The binder covers a mixed surface on a bacterial CHRD domain-containing protein, where strands bearing arginines, glutamates and a tryptophan adjoin loops rich in proline and threonine. All structures and binding effects described here are computed, and only experiments could confirm them.

Target sequence: MKLGHKPLSFLTTTVFAAFLLISATSQAQIETYRARLSPMPTTPQTVTTITGEGEVLLTLNGHTLSIQGKFEGMSSVATMAHIHNGPPAQPGPVIHQLGVSSASAGEINAELELTDQQITALRNNSLYIQIHSGNNPPGELRGWIFARN

Starting design, a 73-residue minibinder: MKLDHKTPEEALAEVRKILREGVETGEFKEALLQQRIVMASFHHKHPELMSQAVWVAYYKIGDELQDEWEEAQ

Modelled complex:
Amino acid sequence: MKLGHKPLSFLTTTVFAAFLLISATSQAQIETYRARLSPMPTTPQTVTTITGEGEVLLTLNGHTLSIQGKFEGMSSVATMAHIHNGPPAQPGPVIHQLGVSSASAGEINAELELTDQQITALRNNSLYIQIHSGNNPPGELRGWIFARN
Amino acid sequence: MKLDHKTPEEALAEVRKILREGVETGEFKEALLQQRIVMASFHHKHPELMSQAVWVAYYKIGDELQDEWEEAQ
Repeated sequence: MKLGHKPLSFLTTTVFAAFLLISATSQAQIETYRARLSPMPTTPQTVTTITGEGEVLLTLNGHTLSIQGKFEGMSSVATMAHIHNGPPAQPGPVIHQLGVSSASAGEINAELELTDQQITALRNNSLYIQIHSGNNPPGELRGWIFARN
Repeated sequence: MKLDHKTPEEALAEVRKILREGVETGEFKEALLQQRIVMASFHHKHPELMSQAVWVAYYKIGDELQDEWEEAQ
């Protein structure tokens, strides 16, 4: 009387070692920034003759910085507006010109292509906006750019 | 408004107080002027105490209270 043994079939589990290729995918993230424009540093004697306020909203998408802002209450008409590269309270060179209304109140506009170094400066609070005016050729309004939120 | 602050911390606290009162009273443009006078006076009297960290704190206070003002509108 022979009892048949069924052969044990080993289920060969083929483990596919999926080597995870870490692709350095740069996800484009939209970053938002703001500069509050205020009078450039004054003395107690000049605090009323260098005047005004503004707000500039900036959106970084990849290397494209889109800029829209408003200003008001300057002592004279705006003549130029720029982005400068300098850490907070440390003025630096102009890196971009901005569109600005030729008025004591108006708008600031630009769409700019930033270099990698300028993006690093933006993220490190090292870019500022400045508006120049007829009465204040060295500048009247200034604001460092900080991340919103 | 006090104009004889001896430390950056005292001056920055006055700046924040002025701006917060401006948000609460609705007189935010006047508050912007008043706080600027405080910082200009402190900077003039104590230029050696105006470090980069003090300037950054000053600008960030302004941004924070501007946001509160806009939300209160």

The binder meets the target through its second and third helices. Each variant is built on and compared with the baseline, the best design so far. Replacements always refer to the binder.

V56->F + E70->Y changes two positions in helix 3: V56 rests on target P88, while E70 forms a salt bridge with target R34 and lies near the like charge of target E55. Predicted binding is reduced. The variant has no reliable pose, so crowding by the new rings and loss of the salt bridge are only possible explanations.

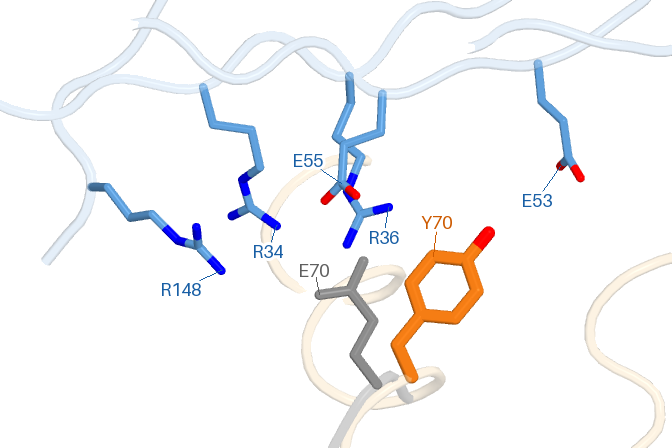
E70->Y near target R34, R36, E53, E55 and R148, with the old side chain gray, the new one orange and target residues blue. In every panel, a dashed line is a polar contact in that particular model; the description keeps to bonds found in a majority of the models.

R20->K alters a helix 1 residue with no consistent target contact. Predicted binding is essentially unchanged, and the baseline stays. The lysine keeps the charge and makes no lasting contact either. Elsewhere, binder Y59 gains target P88, while binder H44 and Q52 lose target P44 and Q90, respectively.

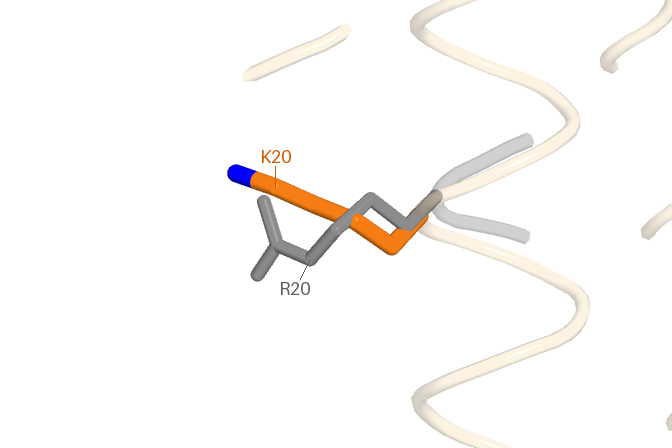
R20->K, with no target residue close enough to be drawn.

In K60->D + D63->S, the original lysine lies against target F146 and the aspartate makes a backbone hydrogen bond with target R34. The pair is predicted to destabilize the complex. No dependable pose emerges, although shortening the lysine and removing an acid near target arginines could each contribute.

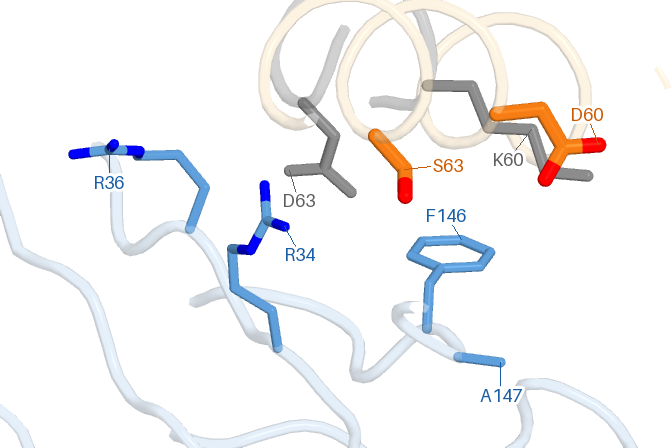
K60->D + D63->S near target R34, R36, F146 and A147.

S41->H + Y59->I replaces a helix 2 serine that grazes target P44 and a helix 3 tyrosine that packs against target W144 and F146. Predicted binding is greatly improved, and this becomes the baseline. Binder H41 now rests on target P44, and binder I59 on target A89 and W144, although binder K60 loses target F146 and binder E70 its salt bridge to target R34. A ring against proline and a compact hydrophobic side chain beside tryptophan may both fit better, but their contributions cannot be separated.

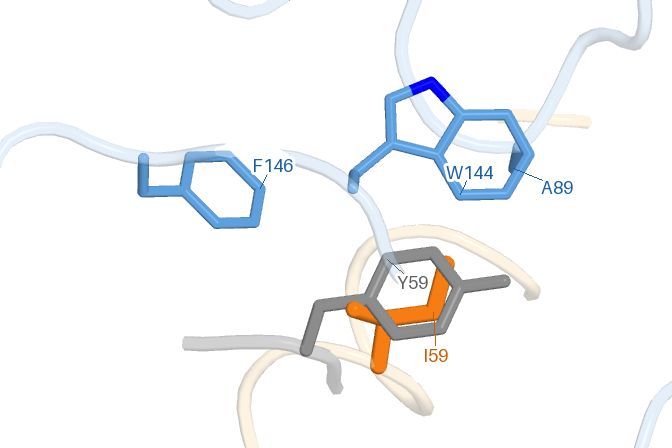
Y59->I beside target A89, W144 and F146.

E70->H removes a glutamate that, in this baseline, sits close to the similarly charged target E55. The replacement is predicted to weaken binding. The histidine finds no steady partner. Relieving repulsion might have helped, so the result suggests that attraction to nearby target arginines matters more.

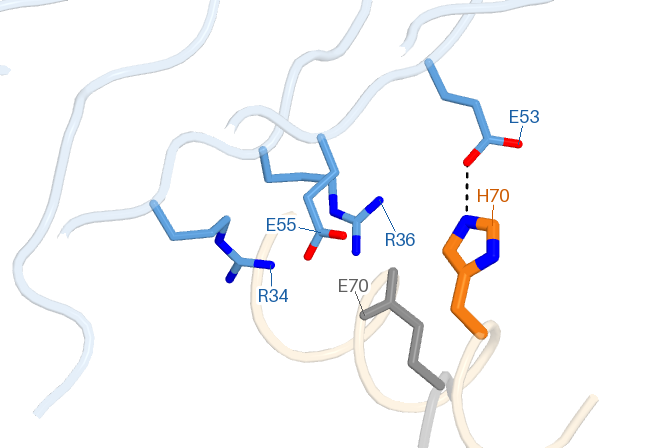
E70->H near target R34, R36, E53 and E55.

A53->S adds a hydroxyl at a helix 3 position without regular target contact. Predicted binding is improved, and the serine is carried forward. It has no regular contact either, which leaves the gain unexplained.

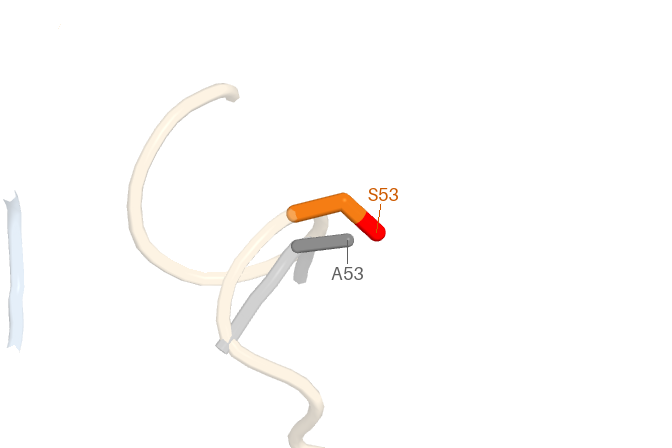
A53->S, with no target residue within drawing range.

L49->K + Q66->F combines a loop position lacking steady target contact with a helix 3 glutamine that leans on target R36. The variant is predicted to stabilize the complex and becomes the baseline. Binder K49 makes no lasting contact, whereas binder F66 spans target R36 and E55. A flat ring can cover the hydrocarbon portions of such side chains, a plausible source of the gain, though the lysine may contribute indirectly.

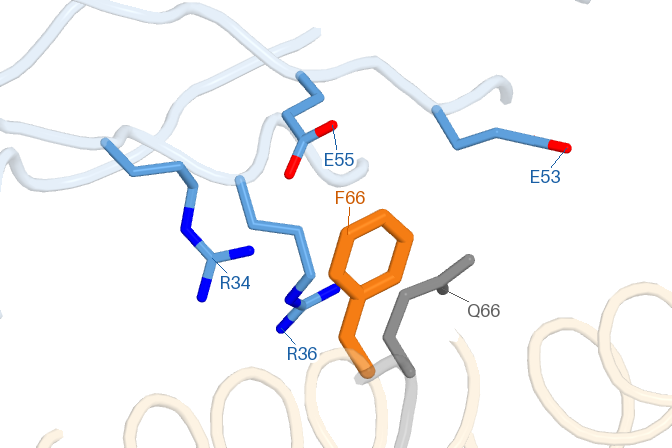
Q66->F beside target R34, R36, E53 and E55.

H43->K + D63->E changes a helix 2 histidine that just brushes target T42 and an aspartate now salt-bridged to target R36. Predicted binding is sharply reduced. Binder K43 only skims target P41 and T42, while binder E63 keeps the bridge and reaches target F146. Binder D67 and E70 also pair with target R36, but binder F66 loses target E55, and the binder's own R36 loses its hydrogen bond to the target I50 backbone. The added salt bridges apparently do not offset the disturbed fit.

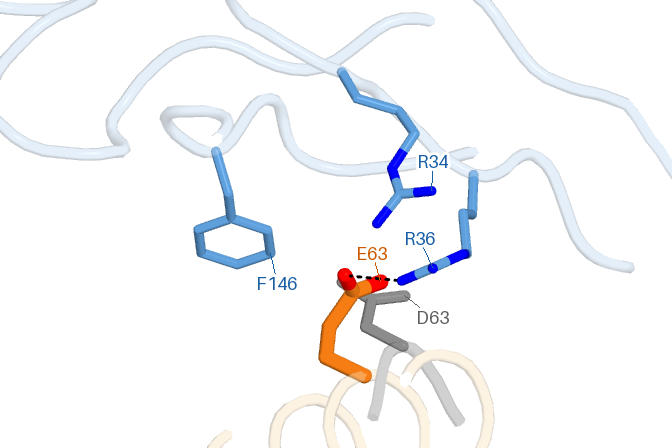
D63->E near target R34, R36 and F146.

A40->S + F66->V involves a helix 2 alanine tucked against target T43 and P44, and the phenylalanine covering target R36 and E55. Together they are predicted to weaken binding greatly, despite new hydrogen bonds from binder S40 to target T42, including its backbone. The serine keeps target T43 but not P44, the valine reaches only target R36, and binder R36 lets go of the target I50 backbone. Lost packing at either site could be responsible.

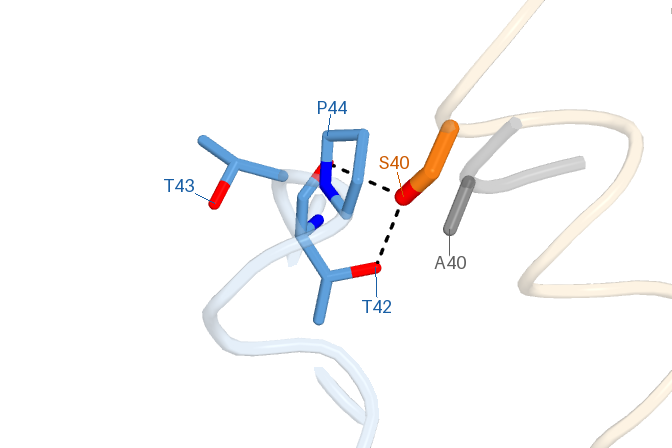
A40->S beside target T42, T43 and P44.

H41->Y exchanges the ring that rests on target P44 for a larger one. A large reduction in predicted binding follows. The tyrosine still packs against the same proline, so the contacts do not explain the loss; ring size or polarity may matter.

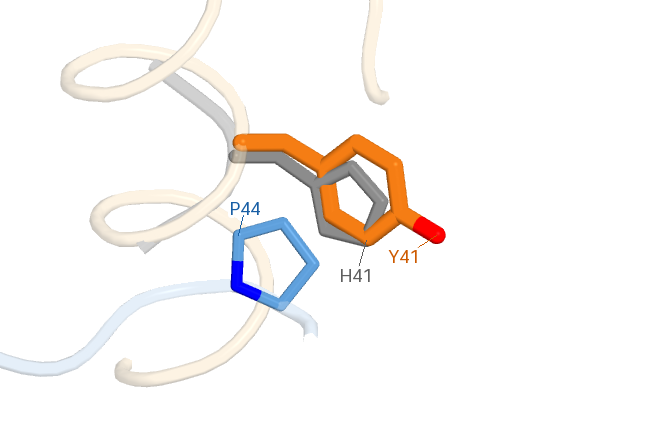
H41->Y beside target P44.

R36->K + I59->S affects both helices. Binder R36 lies against target P39 and T51 and hydrogen-bonds to T51 and the backbones of target V47 and I50, while binder I59 touches target A89, W144 and F146. The pair is predicted to destabilize the complex severely, and no trustworthy pose is obtained. Lysine keeps the charge but lacks arginine's branched array of hydrogen-bond donors, and serine offers little hydrophobic surface, so either change could account for this.

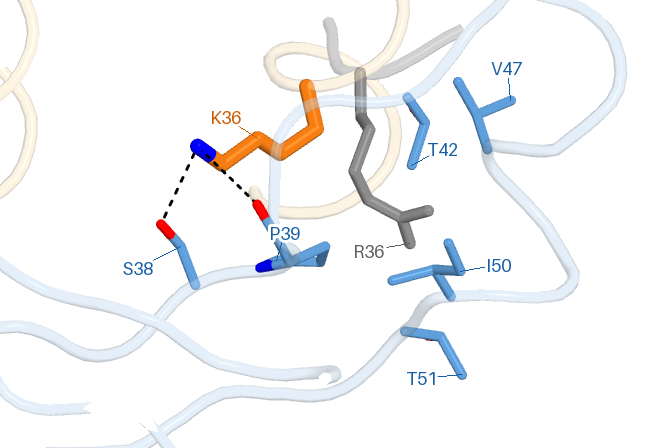
R36->K among target P39, T42, V47, I50 and T51.

A40->E puts a longer, charged side chain in place of the alanine against target T43 and P44. Predicted binding is much reduced. The glutamate instead packs on target P41 and hydrogen-bonds to target T42. Binder K60 and D67 gain target F146 and R148, respectively, but binder Q52, W55 and I59 lose their packing on target Q90, P41 and A89. Making room for the glutamate probably shifts the whole binder.

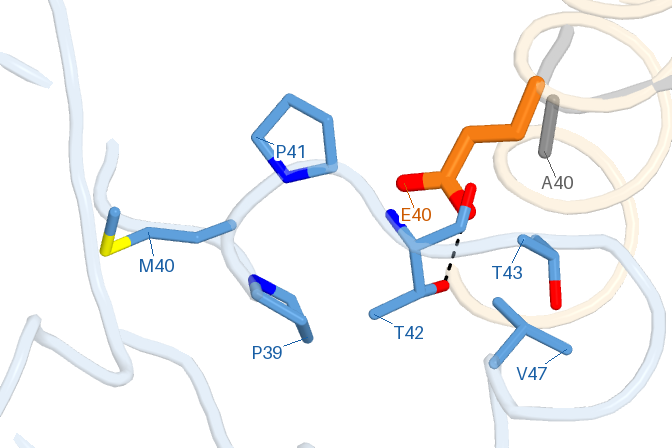
A40->E near target P41, T42 and T43, with the old binder laid onto the new pose.

I59->Y + F66->Q restores two starting residues, replacing the isoleucine on target A89, W144 and F146 and the phenylalanine on target R36 and E55. This is predicted to weaken binding substantially. The tyrosine retains only target W144, and the glutamine lies on target R34 and R36. Binder A40 also loses target P44, and binder R36 its bond to target I50. Poorer hydrophobic coverage along helix 3 is a likely cause, though neither reversal is tested alone.

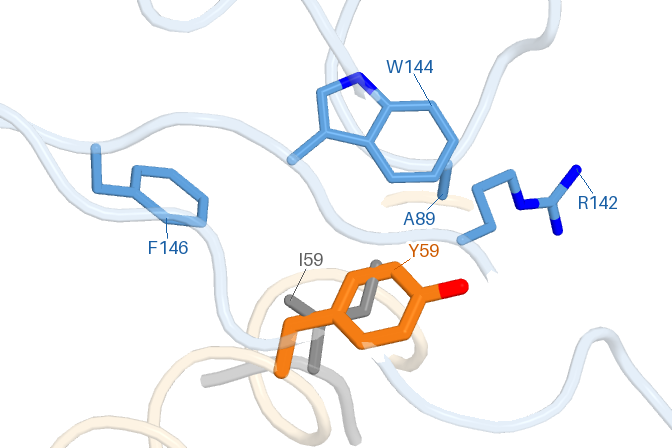
I59->Y near target A89, R142, W144 and F146.

A40->Q + H44->N changes two helix 2 residues that both touch target P44, the alanine also meeting target T43. Predicted binding is strongly reduced. The glutamine makes only glancing contact with target M40, P41 and T42, and the asparagine has no steady partner. Binder H41 also leaves target P44 and binder R36 loses its bond to target I50, suggesting that the helix no longer seats against this loop.

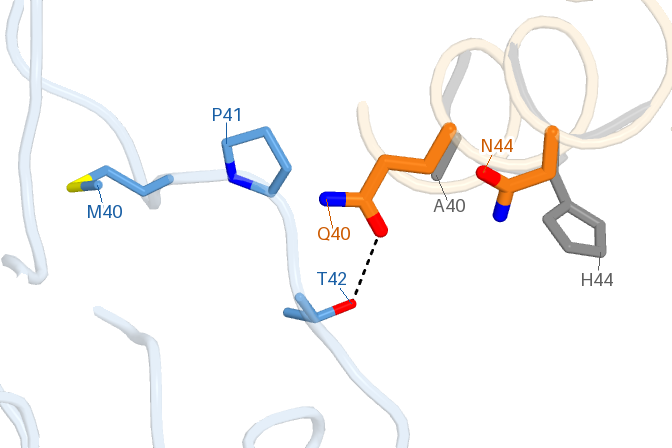
A40->Q + H44->N near target M40, P41 and T42, with the old binder laid onto the new pose.

In K29->H + H43->M, the helix 2 lysine is salt-bridged to target E72 and the histidine lightly touches target T42. The variant is predicted to destabilize the complex markedly. Binder H29 hydrogen-bonds to target E53 and binder M43 packs on target P41, while binder F66 loses target E55. A shorter, mostly neutral histidine may be a poor substitute for lysine beside these acids, but the methionine could share the blame.

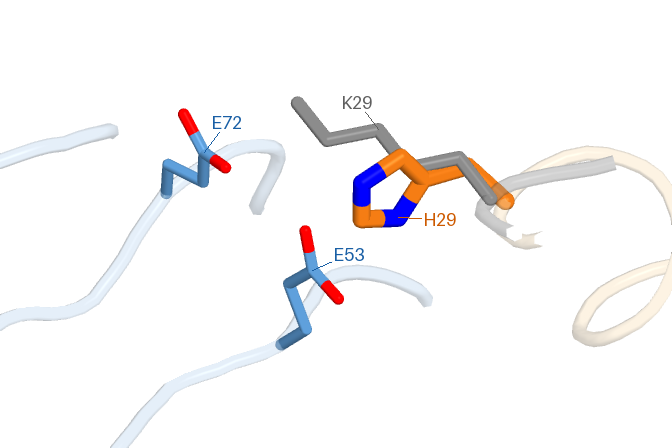
K29->H near target E53 and E72.

R36->V + I37->V shortens the arginine that hydrogen-bonds to target V47, I50 and T51, along with the neighboring isoleucine on target V47. Predicted binding is greatly reduced, with no credible pose. Valine has no side-chain donors to replace arginine's, and both valines may leave gaps against the loop.

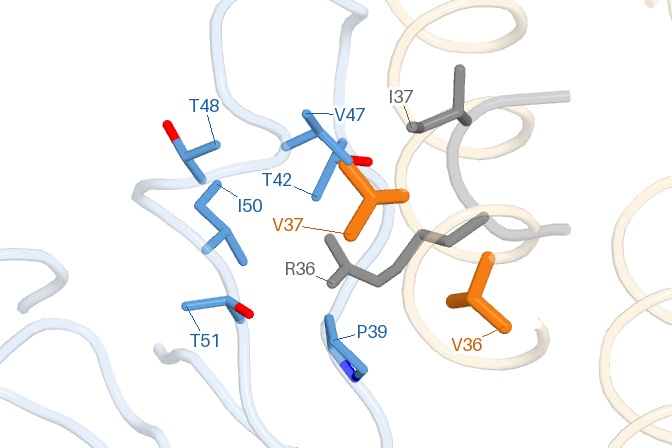
R36->V + I37->V near target P39, V47, I50 and T51, with the variant laid onto the earlier design's pose.

A40->W introduces an indole ring where the alanine's methyl group meets target T43 and P44. The replacement is predicted to weaken binding severely, and the binder cannot be placed with confidence. Together with the glutamate result, this suggests that there is little spare room here.

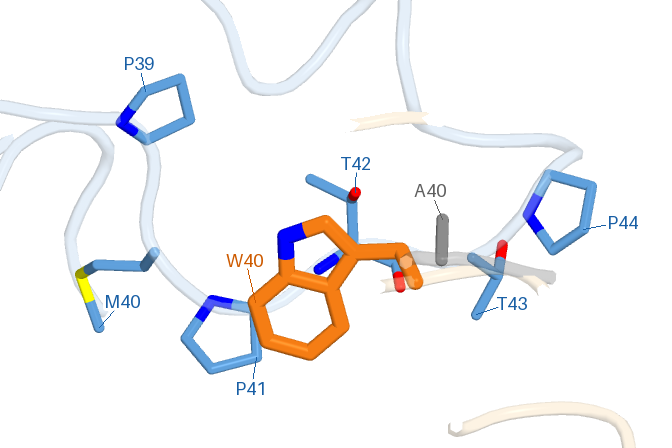
A40->W near target P41, T42, T43 and P44, with the variant laid onto the earlier design's pose.

The best design overall carries S41->H + L49->K + A53->S + Y59->I + Q66->F. Its interface is confidently modelled, and predicted binding is greatly improved over the start.

Final sequence: MKLDHKTPEEALAEVRKILREGVETGEFKEALLQQRIVMAHFHHKHPEKMSQSVWVAYIKIGDELFDEWEEAQ

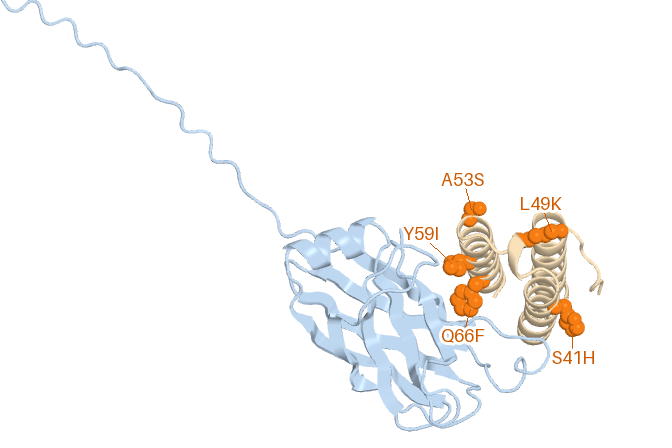
The whole final complex, with the target pale blue, the binder pale orange and side chains that differ from the start as orange spheres.

On helix 2, the predictions favor a close fit to the target's P39–T51 loop: arginine at binder position 36 to hydrogen-bond to the loop backbone, isoleucine at 37 against target V47, a small alanine at 40, and histidines at 41 and 44 against target P44. Binder K29 supplies a positive charge opposite target E72.

On helix 3, they favor a compact hydrophobic residue at 59 against target A89, W144 and F146, and an aromatic ring at 66 across target R36 and E55. Binder Q52, W55 and V56 meet target Q90, P41 and P88, respectively, and acids at 63, 67 and 70 pair with target R34, R36 and R148 in the final model. Serine at 53 is favored for unclear reasons.

Many of these preferences rest on paired replacements. The clearest things to avoid are glutamate or tryptophan at binder position 40, tyrosine at 41 and histidine at 70. More broadly, new hydrogen bonds or salt bridges do not improve predicted binding here when they come at the cost of existing packing.